Mutating a minibinder against a LAGLIDADG homing endonuclease

The binder covers a largely helical surface of a LAGLIDADG family homing endonuclease from Heyndrickxia coagulans, along with the adjoining loops. The surface mixes small and hydrophobic side chains with several charged ones. All structures and outcomes here are computational predictions, evaluated where the two proteins meet, and none is measured.

Target sequence, possibly a single domain: MLAYDENYFENIDTANKAYIVGYITGDGTISDRKKSKRLTLTLAEEDKQLLLDIAKELNVVESVRFRKKNALNEQNKYSLPISSTKMCNDLMTLGIVPRKTGKEKWIHFDRLELQ

Starting binder, 94 residues: QDLGDYFEDKEAMIKVVDQFGLVYDDETINQLKTQVRNINSLKDAAEMLKYFLKRQMRKYKEKVDKEEEYEKLKKALKNKNYKKAAIAFVRIVQ

Folding the sequences together gives this model.
Amino acid sequence: MLAYDENYFENIDTANKAYIVGYITGDGTISDRKKSKRLTLTLAEEDKQLLLDIAKELNVVESVRFRKKNALNEQNKYSLPISSTKMCNDLMTLGIVPRKTGKEKWIHFDRLELQ
Amino acid sequence: QDLGDYFEDKEAMIKVVDQFGLVYDDETINQLKTQVRNINSLKDAAEMLKYFLKRQMRKYKEKVDKEEEYEKLKKALKNKNYKKAAIAFVRIVQ
Repeated sequence: MLAYDENYFENIDTANKAYIVGYITGDGTISDRKKSKRLTLTLAEEDKQLLLDIAKELNVVESVRFRKKNALNEQNKYSLPISSTKMCNDLMTLGIVPRKTGKEKWIHFDRLELQ
Repeated sequence: QDLGDYFEDKEAMIKVVDQFGLVYDDETINQLKTQVRNINSLKDAAEMLKYFLKRQMRKYKEKVDKEEEYEKLKKALKNKNYKKAAIAFVRIVQ
């Protein structure tokens, strides 16, 4: 088992930490467990390498899990669960809160979205 | 090029984030604002915003002249036109 740094998000003082916070804000979920809090980051299979890069930076590559699709029109996914109350609390101080899964959103200030 | 260098301070960046409310719900906007306030530097706050937006914009990429968009960002922020600044910012990071 690889050791990981529970204090990684204590102080967002590097570009690597900042970009990971950006991805967690978009695709991460924090959930309460009986004895801990758990961060889960789940990405589509096409984003496998991104999830592996994040897991490597957090020293949790061994925790990455493959999630097989349930239907033909779904994508396979990869999931990174991290059980750490400290890490989750630091992320919550940054404004990340538990929330329901939402739909993907596209920014369209001009002509970027289909109408 | 470091997008953080274009912002005078965190307040200017927060006003740009406010414009993303045209697409994102209030909860998302509040999370981004909290992060801008709590991330140590404008450089790193801009990096956070960049990668949040890149993930969201993956499907729709417009071909842009990034040097032109950097100039638009600079001018818009100087003129405190935060809507135009937000548009330029998004077009740069896509």

Mutations are always in the binder, and each mutant is built on and compared with the best design so far.

Mutant 1. I39L with L53K is computed to be strongly unfavorable. Beforehand, the binder's loop residue Ile39 rests on target Ile12, and Leu53 in helix 3 grazes target Ile107. The mutant cannot be placed reliably on the target, so its contacts are unknown and neither mutation can be singled out.

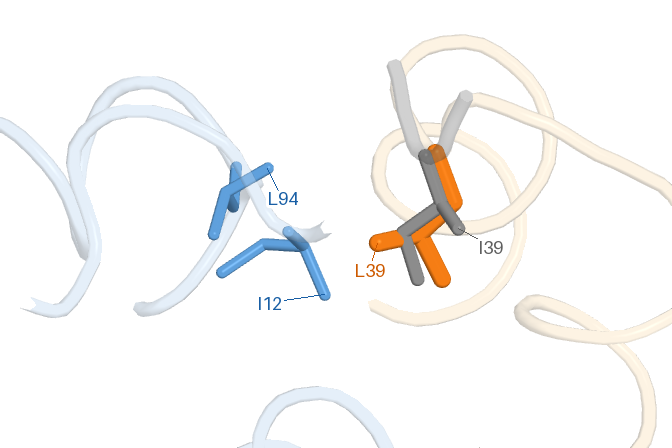
I39L near target Ile12 and Leu94, with the old side chain gray, the new one orange and target residues blue. The close-ups each come from a single predicted structure, whose polar contacts are dashed; the text follows the consensus of the predictions, so the two can differ.

Mutant 2. Q31E with F52M is computed to be unfavorable. In helix 2, Glu31 keeps the contact with target Gly95, adds Val97 and forms a salt bridge to Arg99. In helix 3, Met52 still meets target Gly22 and Thr25 but misses Gly26. Losing the flat ring may outweigh the new charge pair, though the two effects are not separated.

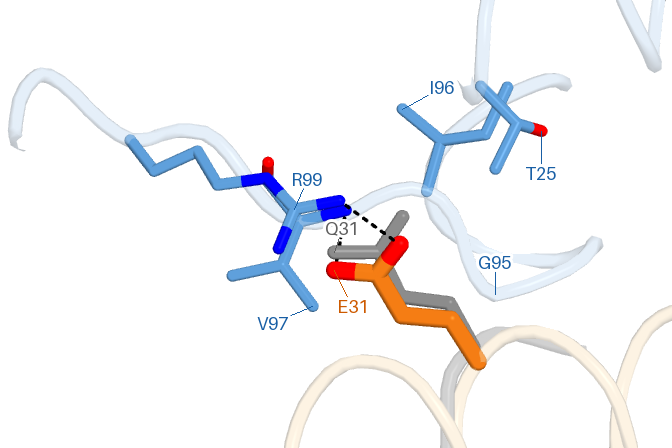
Q31E with target Thr25, Gly95, Val97 and Arg99.

Mutant 3. Q35L is computed to be favorable and is carried forward. Gln35 in helix 2 lies against target Val21 and Leu94 and hydrogen-bonds to Thr25. Leucine gives up that bond but packs against all three, plus Gly95 and Ile96. The binder's Gln31 also gains a hydrogen bond to the target's Val97 backbone. This mostly nonpolar patch probably suits a hydrocarbon better than an amide.

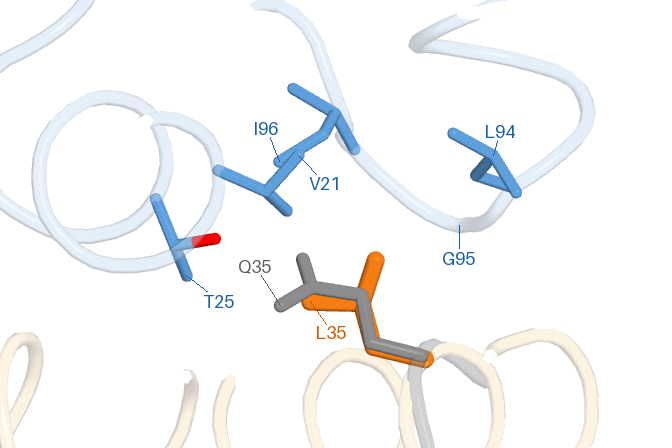
Q35L among target Val21, Thr25, Leu94, Gly95 and Ile96.

Mutant 4. For M48I with R55Q, both in helix 3, the computed effect is strongly unfavorable. Ile48 touches target Ala18 and Val21 just as methionine does. Gln55 stays on target Tyr23, but trades arginine's salt bridges to Asp27 and Glu104 for a hydrogen bond to Asp27. Removing a positive charge beside these acids is a plausible cause, although M48I may contribute.

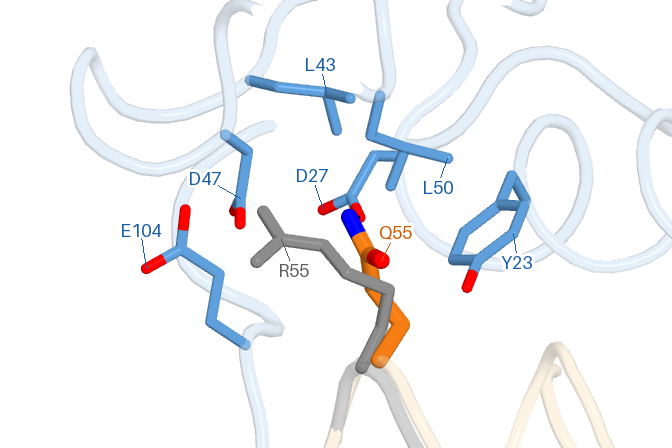
R55Q with target Tyr23, Asp27, Asp47 and Glu104.

Mutant 5. N40Y is computed to be neutral and is not kept. The binder's loop residue Asn40 shares a backbone hydrogen bond with target Ile12, whereas tyrosine only brushes that residue. The bond appears dispensable, or is offset by a new contact between binder Tyr60 and target His108.

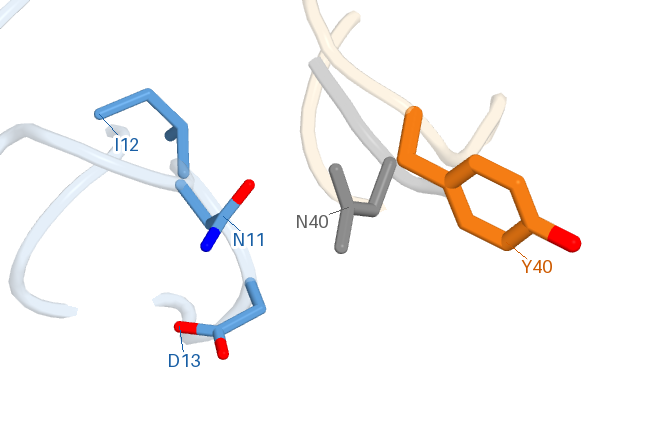
N40Y beside target Asn11, Ile12 and Asp13.

Mutant 6. N38M on its own is computed to be strongly unfavorable. Asn38 in helix 2 hydrogen-bonds to the backbone of target Thr93 and Leu94. Methionine still touches Leu94 but has no amide to make those bonds, and binder Gln31 loses its bond to the target's Val97 backbone too. The asparagine likely holds this helix in register.

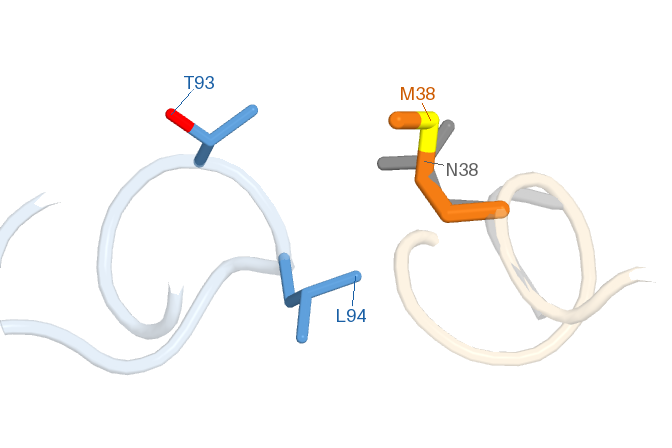
N38M next to target Thr93 and Leu94.

Mutant 7. The charge reversal K83E is computed to make little difference and is set aside. Lys83 in helix 5 leans on target Glu113 without a salt bridge, while glutamate only skims target Leu114. Charge seems to matter little at this position.

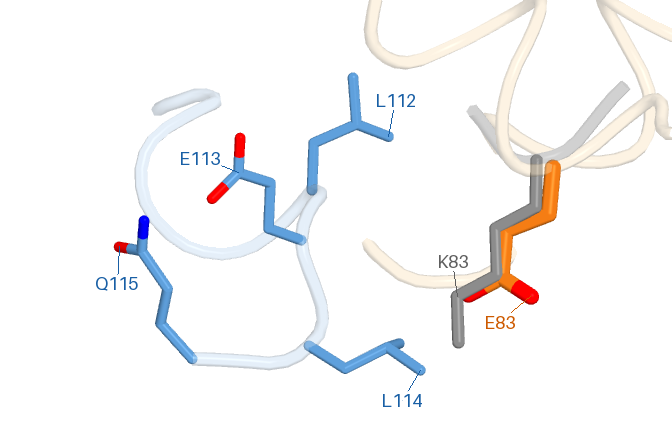
K83E near target Glu113 and Leu114.

Mutant 8. D44Y, computed to be favorable, joins the best design so far. Asp44 in helix 3 touches target Thr14 and hydrogen-bonds to the backbone of Thr14 and Ala15. Tyrosine spreads across target Ile12, Asp13, Thr14, Ala15 and Ala18. The broader cover probably more than repays the lost bonds, and removing an acid near target Asp13 may help.

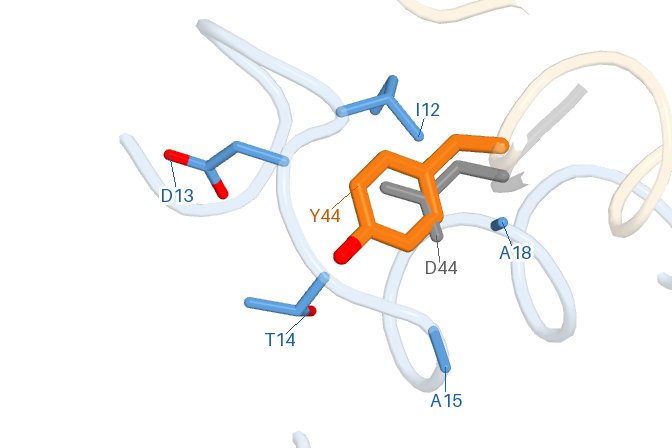
D44Y against target Ile12, Asp13, Thr14, Ala15 and Ala18.

Mutant 9. The computed effect of F52L is unfavorable. Phe52 lies over target Gly22, Thr25 and Gly26; leucine keeps the first two and reaches Trp106 in place of Gly26. Glycines leave the helix backbone exposed, and a flat ring may fit there better than a branched chain.

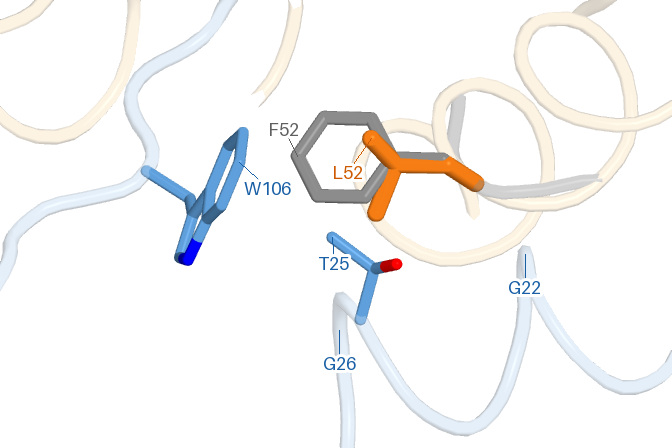
F52L with target Gly22, Thr25, Gly26 and Trp106.

Mutant 10. L22V comes out neutral in the computation and is dropped. Leu22 in helix 1 rests on target Leu112 and Gln115, whereas the shorter valine makes only glancing contact with Arg111 and Leu112. Close packing here appears to contribute little.

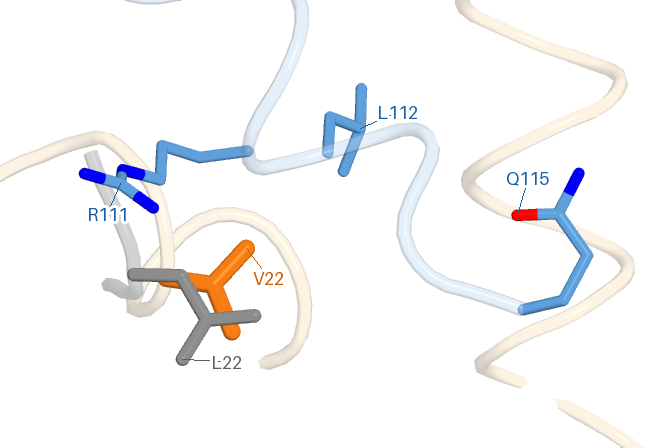
L22V near target Arg111, Leu112 and Gln115.

Mutant 11. Together, L22G and I39S are computed to be strongly unfavorable. Neither new residue keeps a stable contact, so packing on target Leu112, Gln115 and Ile12 is lost, and binder Leu35 slips off target Gly95 and Ile96. Glycine may weaken helix 1, and serine offers little nonpolar surface to target Ile12; either could account for the result.

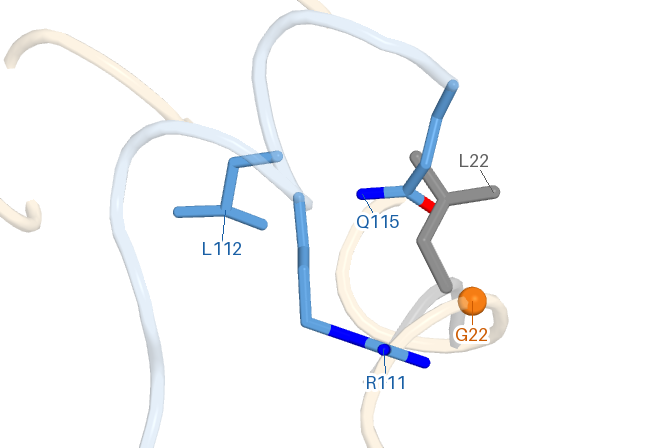
L22G with target Arg111, Leu112 and Gln115.

Mutant 12. E47I with Y60N is computed to be favorable, and both are carried forward. In helix 3, Glu47 hardly reaches target Ala18, while isoleucine packs against Ala15, Ala18 and Tyr19. The binder's loop position 60 stays marginal, shifting from target Trp106 and Ile107 to His108. The added hydrophobic packing is the likelier explanation, but neither mutation is tested alone.

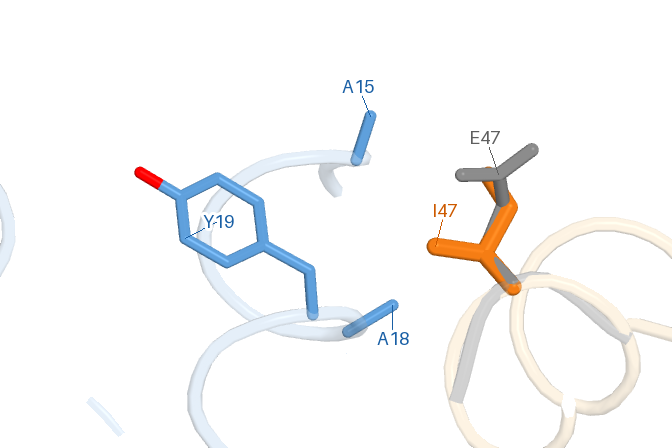
E47I against target Ala15, Ala18 and Tyr19.

Mutant 13. R91M has a neutral computed effect and is not retained. In helix 5, arginine just reaches target Glu113, and methionine just reaches Asp110. With so little contact either way, the position seems peripheral.

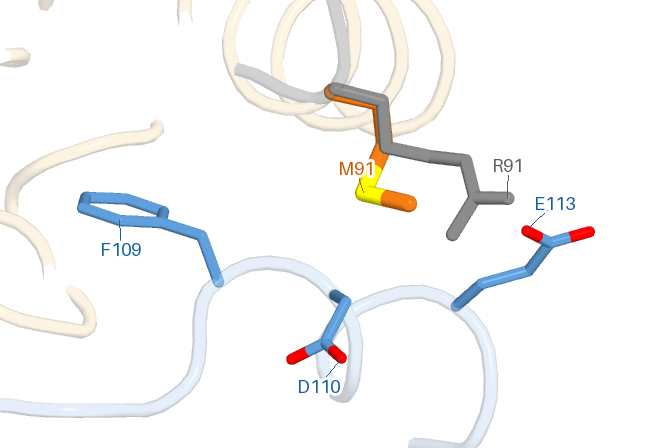
R91M near target Phe109, Asp110 and Glu113.

Mutant 14. M48F is computed to be neutral, so methionine stays. The ring extends the contact from target Val21 to Gly22 and Thr25, but binder Arg55 loses its salt bridge to target Asp47. The gain and loss may cancel.

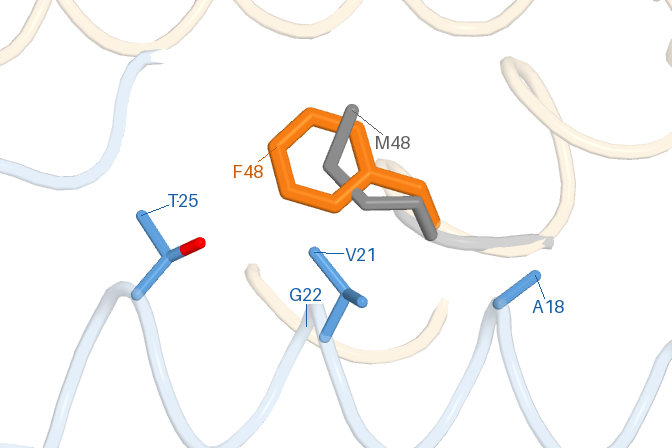
M48F with target Ala18, Val21, Gly22 and Thr25.

Mutant 15. With F52H the computed outcome is essentially unchanged, and phenylalanine stays. Histidine replaces the packing on target Gly22, Thr25 and Gly26 with a hydrogen bond to Thr25, and binder Gln31 gains one to that residue's backbone. Like phenylalanine, histidine is flat, and these polar contacts may make up for its reduced packing.

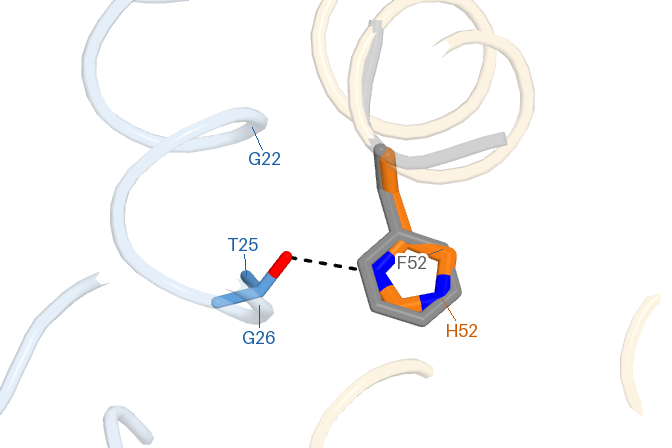
F52H over target Gly22, Thr25 and Gly26.

Mutant 16. Y44F with F52I is computed to be unfavorable. Phe44 covers the same target residues as tyrosine but lacks its hydrogen bond to the Asp13 backbone. Ile52 keeps target Gly22 and Thr25 and loses Gly26, with no polar bond in return. This fits the other nonaromatic replacements at 52, though the missing hydroxyl may also cost something.

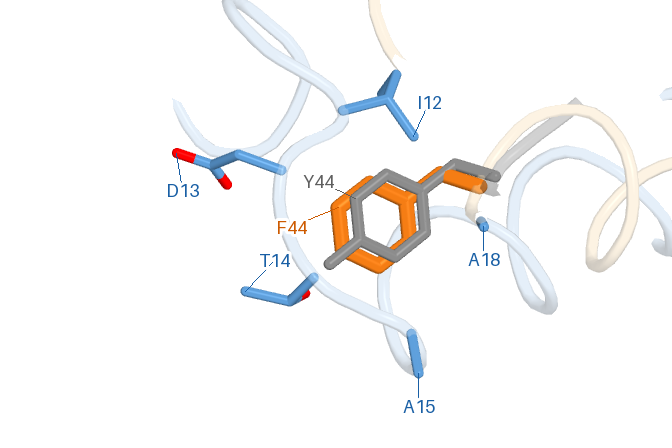
Y44F beside target Ile12, Asp13, Thr14, Ala15 and Ala18.

Mutant 17. F20K with L35F proves strongly unfavorable in the computation. In helix 1, Phe20 has no consistent target contact, and lysine only grazes target Leu112. Phe35 keeps leucine's partners, adding target Val21 and a backbone hydrogen bond to Leu94. These local gains do not explain the result. Binder Leu22 and Val23 lose target Leu112, and binder Tyr24 loses target Ile107, so either mutation may be displacing helix 1.

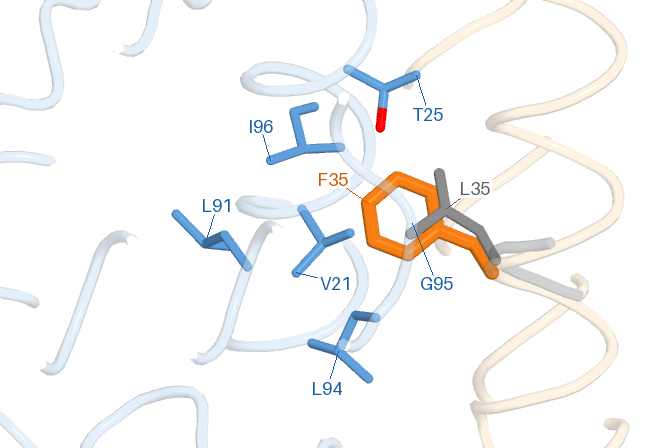
L35F among target Val21, Thr25, Leu94, Gly95 and Ile96.

Mutant 18. Y24L is computed to be neutral and is not adopted. At this binder loop position, both tyrosine and leucine lie against target Ile107, suggesting that nonpolar bulk is enough.

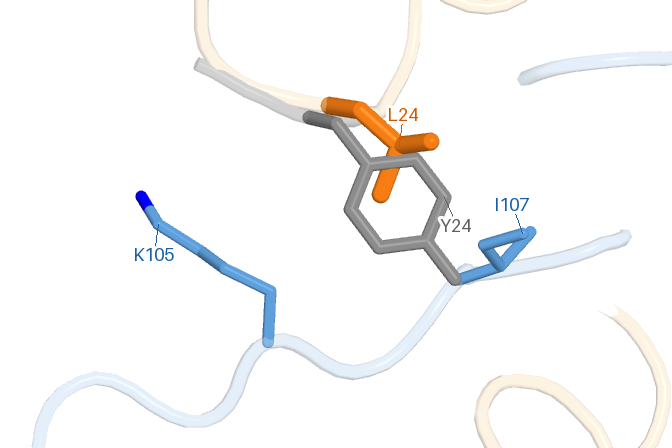
Y24L near target Lys105 and Ile107.

The best design overall is mutant 12, carrying Q35L, D44Y, E47I and Y60N. It is computed to be far more favorable than the start, with a confidently predicted interface.

Final binder: QDLGDYFEDKEAMIKVVDQFGLVYDDETINQLKTLVRNINSLKYAAIMLKYFLKRQMRKNKEKVDKEEEYEKLKKALKNKNYKKAAIAFVRIVQ

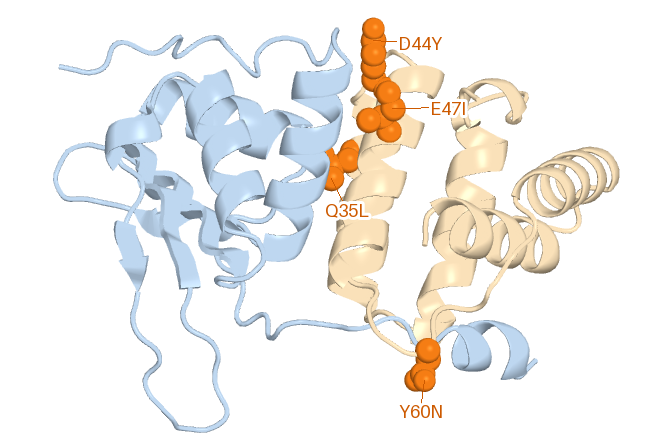
The whole final complex, with the target pale blue, the binder pale orange and side chains that differ from the start as orange spheres.

The predictions favor hydrophobic cover from binder helices 2 and 3: leucine at 35 against target Thr25 and Leu94 to Ile96, tyrosine at 44 across target Ile12 to Ala18, and probably isoleucine at 47 against target Ala15, Ala18 and Tyr19. Binder position 52 does best with a flat ring, phenylalanine or histidine, near target Thr25.

They also favor keeping Asn38 for its bonds to the target backbone and, on evidence from paired mutations only, Arg55 beside the target's acids and Ile39 on target Ile12. Binder positions 22, 24, 40, 48, 83 and 91 each tolerate a single substitution without gain. The changes to avoid are nonaromatic chains at 52, loss of the amide at 38 and, less certainly, lysine in place of the hydrophobic residues at 20 or 53.